The target was a YhcH/YjgK/YiaL family protein from Paenibacillus.

Target sequence: MAGDIRRFERDKQVYPAAVRRGLEHLFTGRLSALPAGRYELEGERMYALVQEYVTRPAASLSFESHETYVDIQFIVSGEERIGWTMDGGRLNMIEDRLPGEDIRFYEAAAAGCVSELLLGPGQFAVFFPSELHRPCGYIHEESPVRKIVIKIHLEQFR

Starting design, a 66-residue minibinder: NNDTPDEKELKARLRSLGIPYNPNPVRGFRKVKRLAKKASGKRKRKLMKIRKIIKRIIAKKQRAAQ

Co-folded model of the target and the binder:
């Protein structure tokens, strides 16, 4: 699912409770000014990654998936193209870092059913386990992006 | 001094063009990209090469943080 933090007060009651809590941390604006790094919000149940990097051609990037944590990917500044697909069975896994890191990587070859999300400042997307996503792509050209990823432990949805 | 080879090369090339080094490589990339858009000829080619070096530094740092 995708949305805009500027609509949070109007839309917050339709989000799953765990997603709403994650979005509230973004809505306060406190995370947006922090140095790049990892920040615990609710212990291991919820943490934030503040990231800065330069977007790259989507064709040079891999799809990834997570097994334990749900992602909220939120654009602070800049813009990003994120590929999305449910066709993980059609993509060859090229790296599995579980259980040490909660991430798997898949080949960059085009899946038959790939959707693209184009996100600007204040916009976010939520990725559950089983959803493959290819982040870090540019929309117009290679450019700086500042992003916050909220990681929500899957148990928070039970 | 624990500069990587890319960081040493970056600093030398910036110095030759009179451009201050920025320890935040993403901010440095933004400035160099802006300068390259306004430049032409030999200066533009030098700025584009600096831009590539900064991209390598950023990519290596991002991989190390994963």
């Amino acid at each position: 699912m995708a949305g805009d933090i500027r609509r949070f007060e109007r839309d917050k009651q339709v989000y799953p409770a765990a997603v709403r809590r994650g979005l509230e941390h973004l809505f306060t604006g406190r995370l947006s000014a922090l140095p790049a790094g990892r920040y615990e919000l609710e212990g291991e149940r919820m943490y934030a990654l503040v990231q800065e990097y330069v977007t790259r051609p989507a064709a040079s990037l891999s799809f990834e998936s997570h097994e334990t944590y749900v992602d909220i990917q939120f654009i602070v500044s800049g813009e990003e193209r994120i590929g999305w697909t449910m066709d993980g069975g059609r993509l060859n896994m090229i790296e599995d870092r579980l259980p040490g890191e909660d991430i798997r990587f898949y080949e960059a070859a085009a899946a038959g059913c790939v959707s693209e999300l184009l996100l600007g400042p204040g916009q976010f997307a939520v990725f559950f386990p089983s959803e493959l996503h290819r982040p870090c792509g540019y929309i117009h050209e290679e450019s700086p992006v500042r992003k916050i990823v909220i990681k929500i432990h899957l148990e928070q949805f039970r | 001094n624990n500069d990587t080879p890319d960081e040493k090369e970056l600093k030398a090339r910036l110095r030759s063009l009179g451009i201050p080094y920025n320890p935040n490589p993403v901010r440095g990339f933004r400035k160099v990209k802006r300068l390259a858009k306004k430049a032409s000829g030999k200066r533009k080619r030098k700025l584009m090469k600096i831009r590539k070096i900064i991209k390598r530094i950023i990519a290596k740092k991002q991989r190390a943080a994963q």

Every structure here was computed, and every verdict on binding came from a prediction of the interface, not from a measurement.

The first mutant put histidine in place of Phe29, in the binder's second helix, and was predicted to be damaging. Phenylalanine had rested against the target's Val54, Glu142 and Pro144, whereas the mutant could not be placed reliably on the target. A smaller, more polar ring was probably a poor partner for the valine and proline, so the starting design remained the baseline.

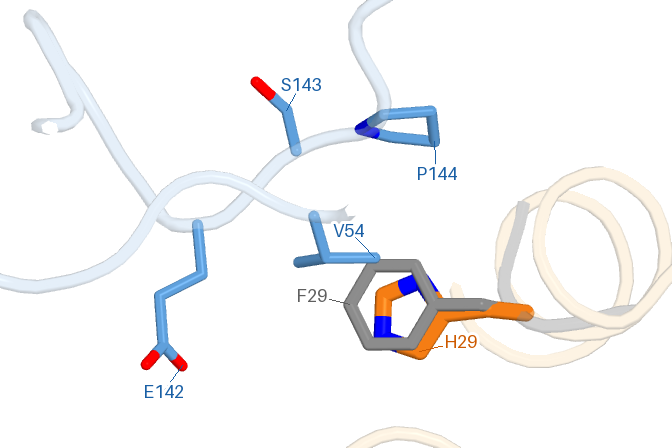
Histidine in place of Phe29, overlaid on the earlier pose near target Val54, Glu142 and Pro144, with the old side chain gray, the new one orange and target residues blue. Dashes in these pictures mark polar contacts in a single prediction; the text counts only contacts that most of the models share.

Serine in place of Gln62, in the binder's third helix, was also predicted to be damaging. The glutamine had lain against the target's Tyr53, and with serine the model found no convincing arrangement for the complex. The short side chain may simply have failed to reach the ring.

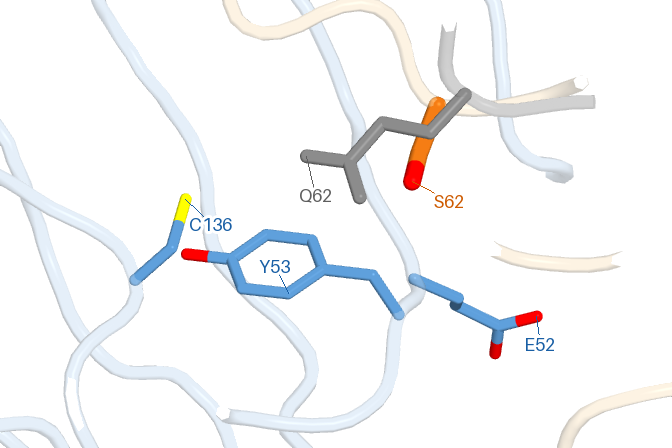
Serine in place of Gln62, beside target Glu52, Tyr53 and Cys136.

With tyrosine in place of Phe29, the prediction was for a tolerated swap, and the baseline stood. The ring still met target Val54 and Pro144, though no longer Glu142. Elsewhere, binder Lys55 gained contact with Val54, while Lys33 stopped leaning on target Glu141 and Lys37 lost its salt bridge to it. Keeping a six-membered aromatic ring seemed to preserve what mattered.

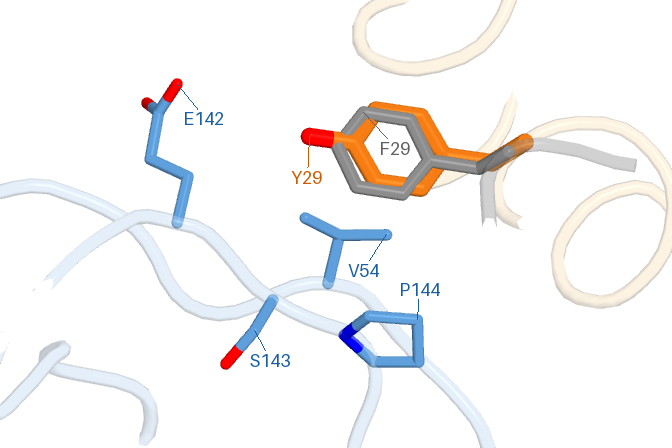
Tyrosine in place of Phe29, with target Val54, Glu142 and Pro144.

Methionine in place of Gln62 was predicted to be tolerated, with no gain to carry forward. It touched target Tyr53 as glutamine had, although the salt bridge between binder Lys37 and target Glu141 dropped out. Taken with the serine result, this suggested that reach counted for more than the amide in this pose.

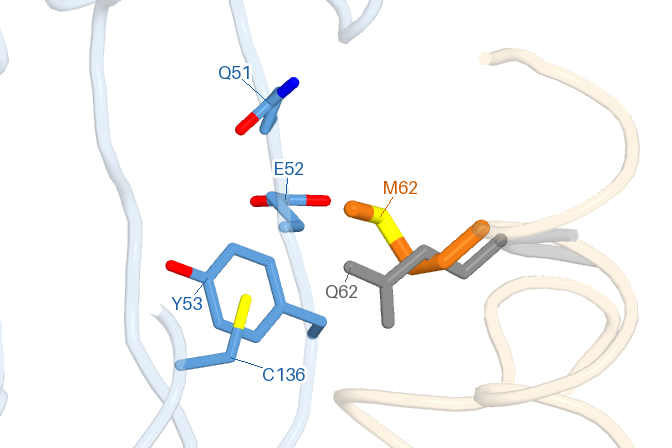
Methionine in place of Gln62, near target Gln51, Tyr53 and Cys136.

The next mutant had methionine in place of Phe29, a swap predicted to be damaging. Its position on the target was too uncertain to read contacts from. Since methionine is hydrophobic too, the surface around target Val54 and Pro144 apparently needed more than grease, perhaps the broad, rigid face that phenylalanine and tyrosine share.

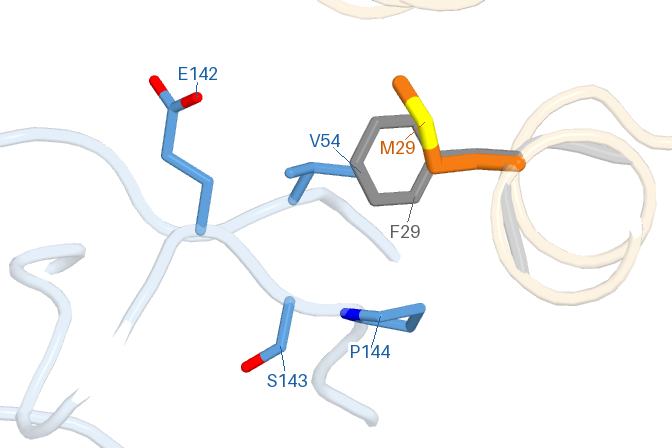
Methionine in place of Phe29, laid onto the earlier pose by target Val54, Glu142 and Pro144.

Lysine in place of Gln62 came out as tolerated in the prediction, leaving the baseline unchanged. It kept the contact with target Tyr53 and also reached Cys136, to no evident benefit. Amide, thioether and amine had now served about equally well, presumably because each came on a long, flexible chain that could lie along the ring.

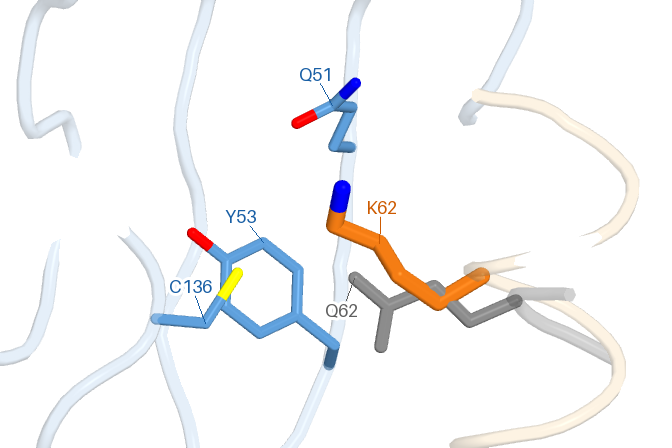
Lysine in place of Gln62, alongside target Gln51, Tyr53 and Cys136.

Tryptophan in place of Val26, in the binder's second helix, was predicted to be damaging. Valine had sat against Glu52, Tyr53 and Pro144 on the target's strands, and the mutant yielded no trustworthy pose. The indole was plausibly too bulky for that space.

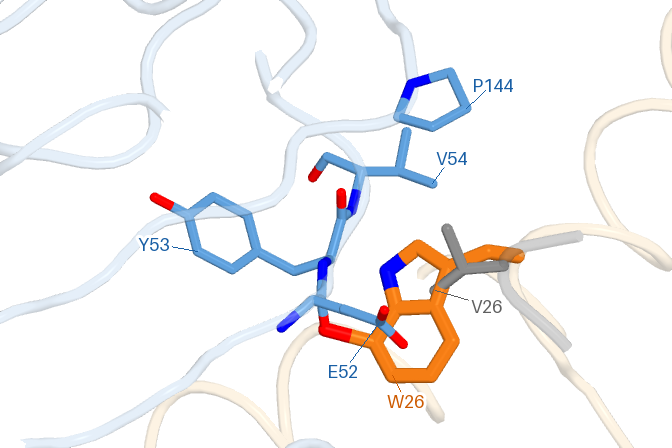
Tryptophan in place of Val26, among target Glu52, Tyr53, Val54 and Pro144.

Leucine in place of Val26 was predicted to be strongly advantageous, and this mutant became the baseline. Leucine kept target Glu52 and Pro144 but left Tyr53, and the binder shifted on the target. Binder Arg30 gained a hydrogen bond to the backbone of Pro144. Binder Lys55 now lay against Val54 instead of Glu142, though it kept its salt bridge to the glutamate, and Gln62 moved from Tyr53 to Gln51. Leucine reaches a little farther than valine and suits a helix better, so it may have let the whole binder settle more favorably.

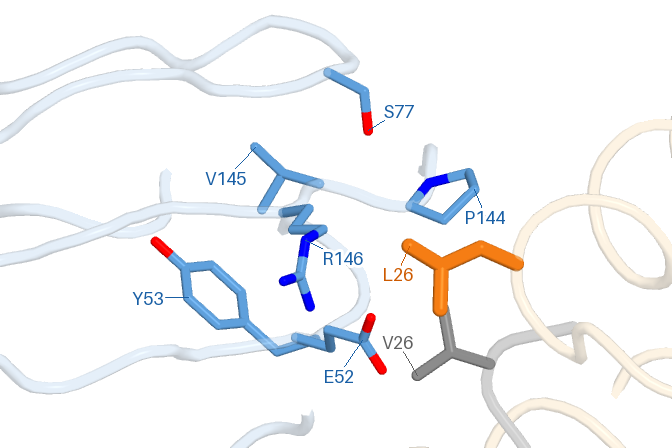
Leucine in place of Val26, with target Glu52, Tyr53, Pro144 and Arg146.

For glutamate in place of Leu26, the predicted effect was severely damaging. Where leucine had fitted against target Glu52 and Pro144, no dependable complex emerged. The swap removed a hydrophobic surface and would have set a carboxylate beside that of Glu52, and either could have been responsible.

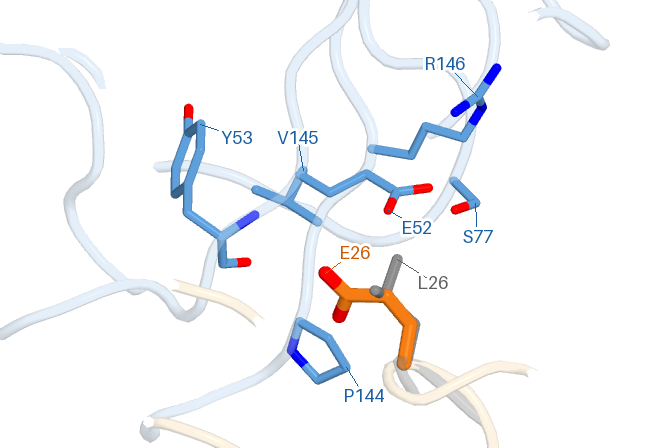
Glutamate in place of Leu26, superposed on the earlier pose near target Glu52, Pro144 and Arg146.

Threonine in place of Ala65, near the end of the binder's third helix, was predicted to be damaging. Both side chains touched Ala36 in a target loop, so the contacts did not explain the loss. Threonine's poorer fit in helices was one possibility.

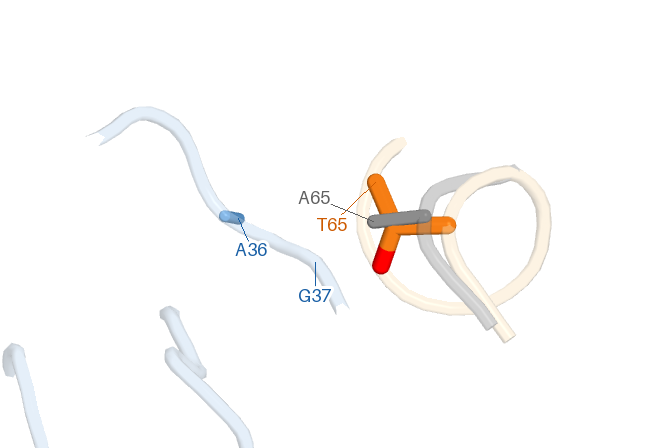
Threonine in place of Ala65, next to target Ala36 and Gly37.

Aspartate in place of Lys55, in the binder's third helix, was predicted to be advantageous, and it joined Leu26 in the baseline. Lysine had touched target Val54 and formed a salt bridge with Glu142. Aspartate kept the Val54 contact and paired instead with target Arg56, at the price of sitting close to the like charge of Glu142. With both an acid and a base nearby, this spot could offer a partner to either charge, and the pairing with arginine appeared to be worth the repulsion.

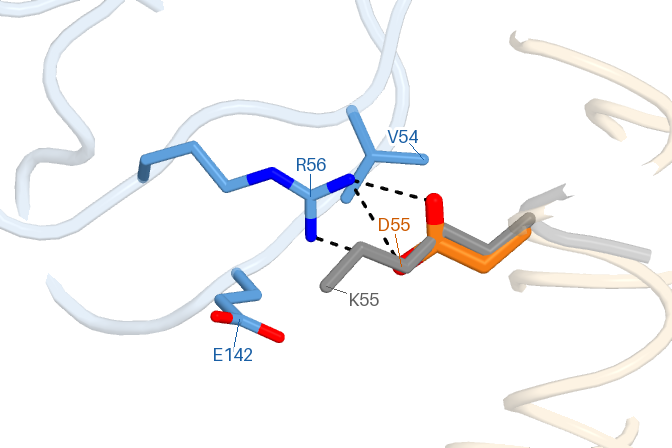
Aspartate in place of Lys55, with target Val54, Arg56 and Glu142.

Valine in place of Leu26, restoring the starting residue with Asp55 now present, was predicted to be highly damaging. The model could no longer settle on a placement for the binder. This supported the idea that leucine's extra reach toward target Glu52 and Pro144 helped hold the shifted pose.

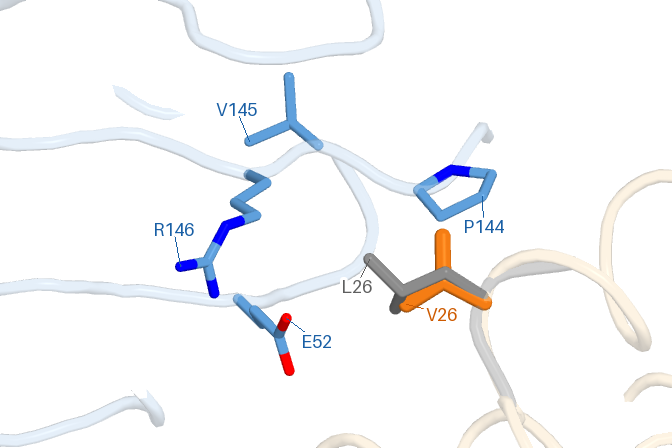
Valine in place of Leu26, set onto the earlier pose by target Glu52, Pro144 and Arg146.

Phenylalanine in place of Arg30, in the binder's second helix, gave a mutant in which the swap was predicted to be very damaging. Arginine had both lain against target Pro144 and hydrogen bonded to its backbone, while the mutant's pose was unreliable. A phenyl ring can cover a proline but cannot donate that hydrogen bond, which was a likely cause.

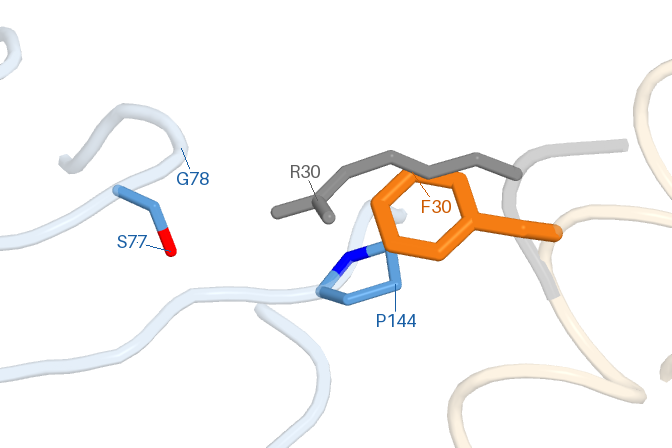
Phenylalanine in place of Arg30, near target Ser77, Gly78 and Pro144.

Alanine in place of Asp55 was predicted to be heavily damaging. It still touched target Val54, but the salt bridge to Arg56 was gone and the binder moved. Binder Arg30 lost its hydrogen bond to the Pro144 backbone, and Lys33 lost its packing against Glu141 and its hydrogen bond to the Glu142 backbone. New contacts from binder Phe29 to Glu142 and Ser143, and a salt bridge from binder Arg51 to Glu141, did not compensate. Relieving the repulsion from Glu142 evidently mattered less than keeping a charged anchor here.

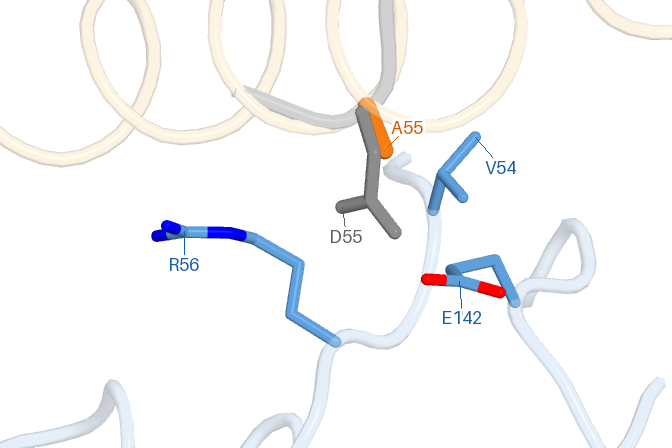
Alanine in place of Asp55, with the old binder laid onto the new pose beside target Val54, Arg56 and Glu142.

The prediction for leucine in place of Lys33, in the binder's second helix, was that it would be severely damaging. Lysine had lain along target Glu141, formed a salt bridge with it and hydrogen bonded to the backbone of Glu142. With leucine, no credible pose was obtained. A hydrocarbon side chain could supply neither polar interaction, and probably suited this acidic loop badly.

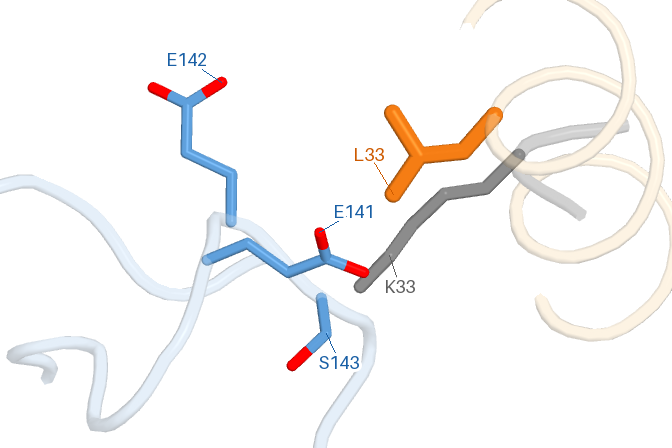
Leucine in place of Lys33, facing target Glu141, Glu142 and Ser143.

Glutamine in place of Lys33 was predicted to be highly advantageous and was carried into the baseline alongside Leu26 and Asp55. It kept both the packing against target Glu141 and the hydrogen bond to the Glu142 backbone, and it replaced the salt bridge to Glu141 with a hydrogen bond. The loop therefore seemed to need a hydrogen bond donor more than a positive charge. The shorter amide may have fitted better, though the similar contacts did not account for the size of the gain.

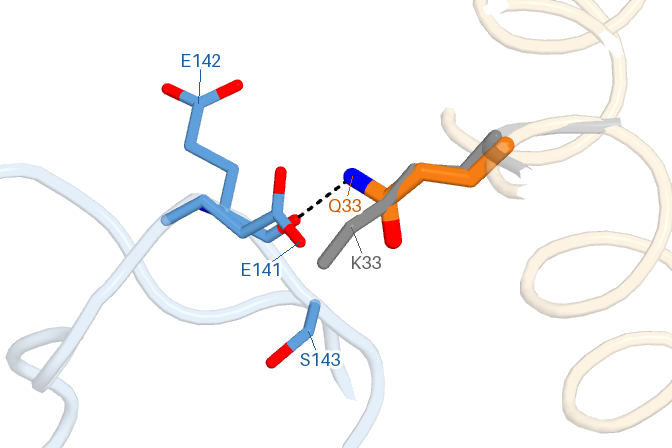
Glutamine in place of Lys33, facing target Glu141, Glu142 and Ser143.

Tyrosine in place of Gln62 was predicted to be strongly damaging. In this baseline, glutamine touched target Gln51 and hydrogen bonded to the backbone of Glu52. Tyrosine met Gln51 and Tyr53 but gave up that bond, and binder Gln33 lost its hydrogen bond to Glu141 as well. The rigid ring may have disturbed the fit beyond its own neighborhood.

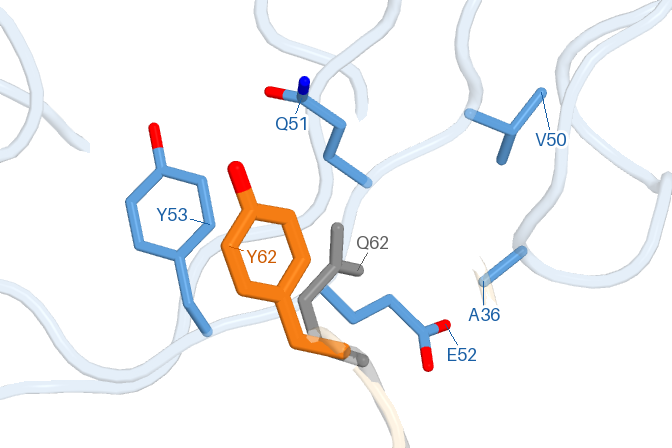
Tyrosine in place of Gln62, near target Gln51, Glu52 and Tyr53.

The best design overall thus carried Leu26, Gln33 and Asp55. It was predicted to be far better than the start, with a confidently modelled interface.

Final sequence: NNDTPDEKELKARLRSLGIPYNPNPLRGFRKVQRLAKKASGKRKRKLMKIRKIIDRIIAKKQRAAQ

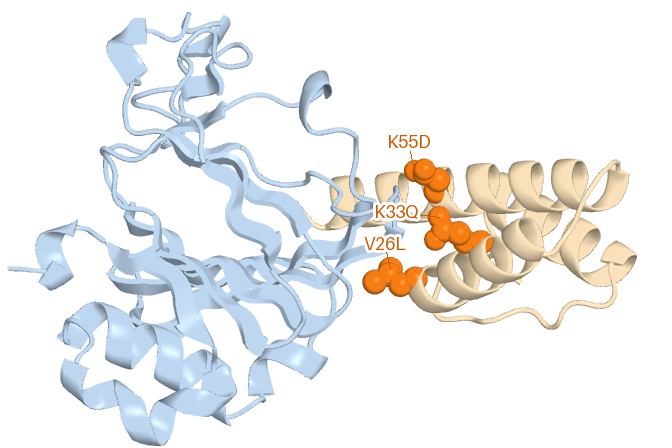
The whole final complex, with the target pale blue, the binder pale orange and the side chains that differ from the start as orange spheres.

On this target, the predictions favored a binder that covered the strands around Val54 and Pro144 with well-fitted hydrophobic side chains and met the neighboring loops with polar ones. Binder position 26 did best with leucine, against target Glu52, Pro144 and Arg146, and worse with valine, tryptophan or glutamate. Position 29 wanted phenylalanine or tyrosine over Val54 and Pro144, rather than histidine or methionine.

Among the polar positions, the predictions favored arginine at 30, bonded to the Pro144 backbone, glutamine at 33 for the Glu141–Glu142 loop, and aspartate at 55, paired with Arg56. The hydrophobic replacements tried at these positions were all very costly. Glutamine suited position 62, where it reached the Glu52 backbone. Methionine and lysine were tolerated there in the starting pose, while serine then and tyrosine later were disfavored, and alanine was preferable to threonine at 65. The binder's Lys37 and Arg51 formed salt bridges to target Glu141 and Glu142 respectively, and its Ile58 rested on Tyr53 and Val54, but these were never swapped, so their importance remained untested.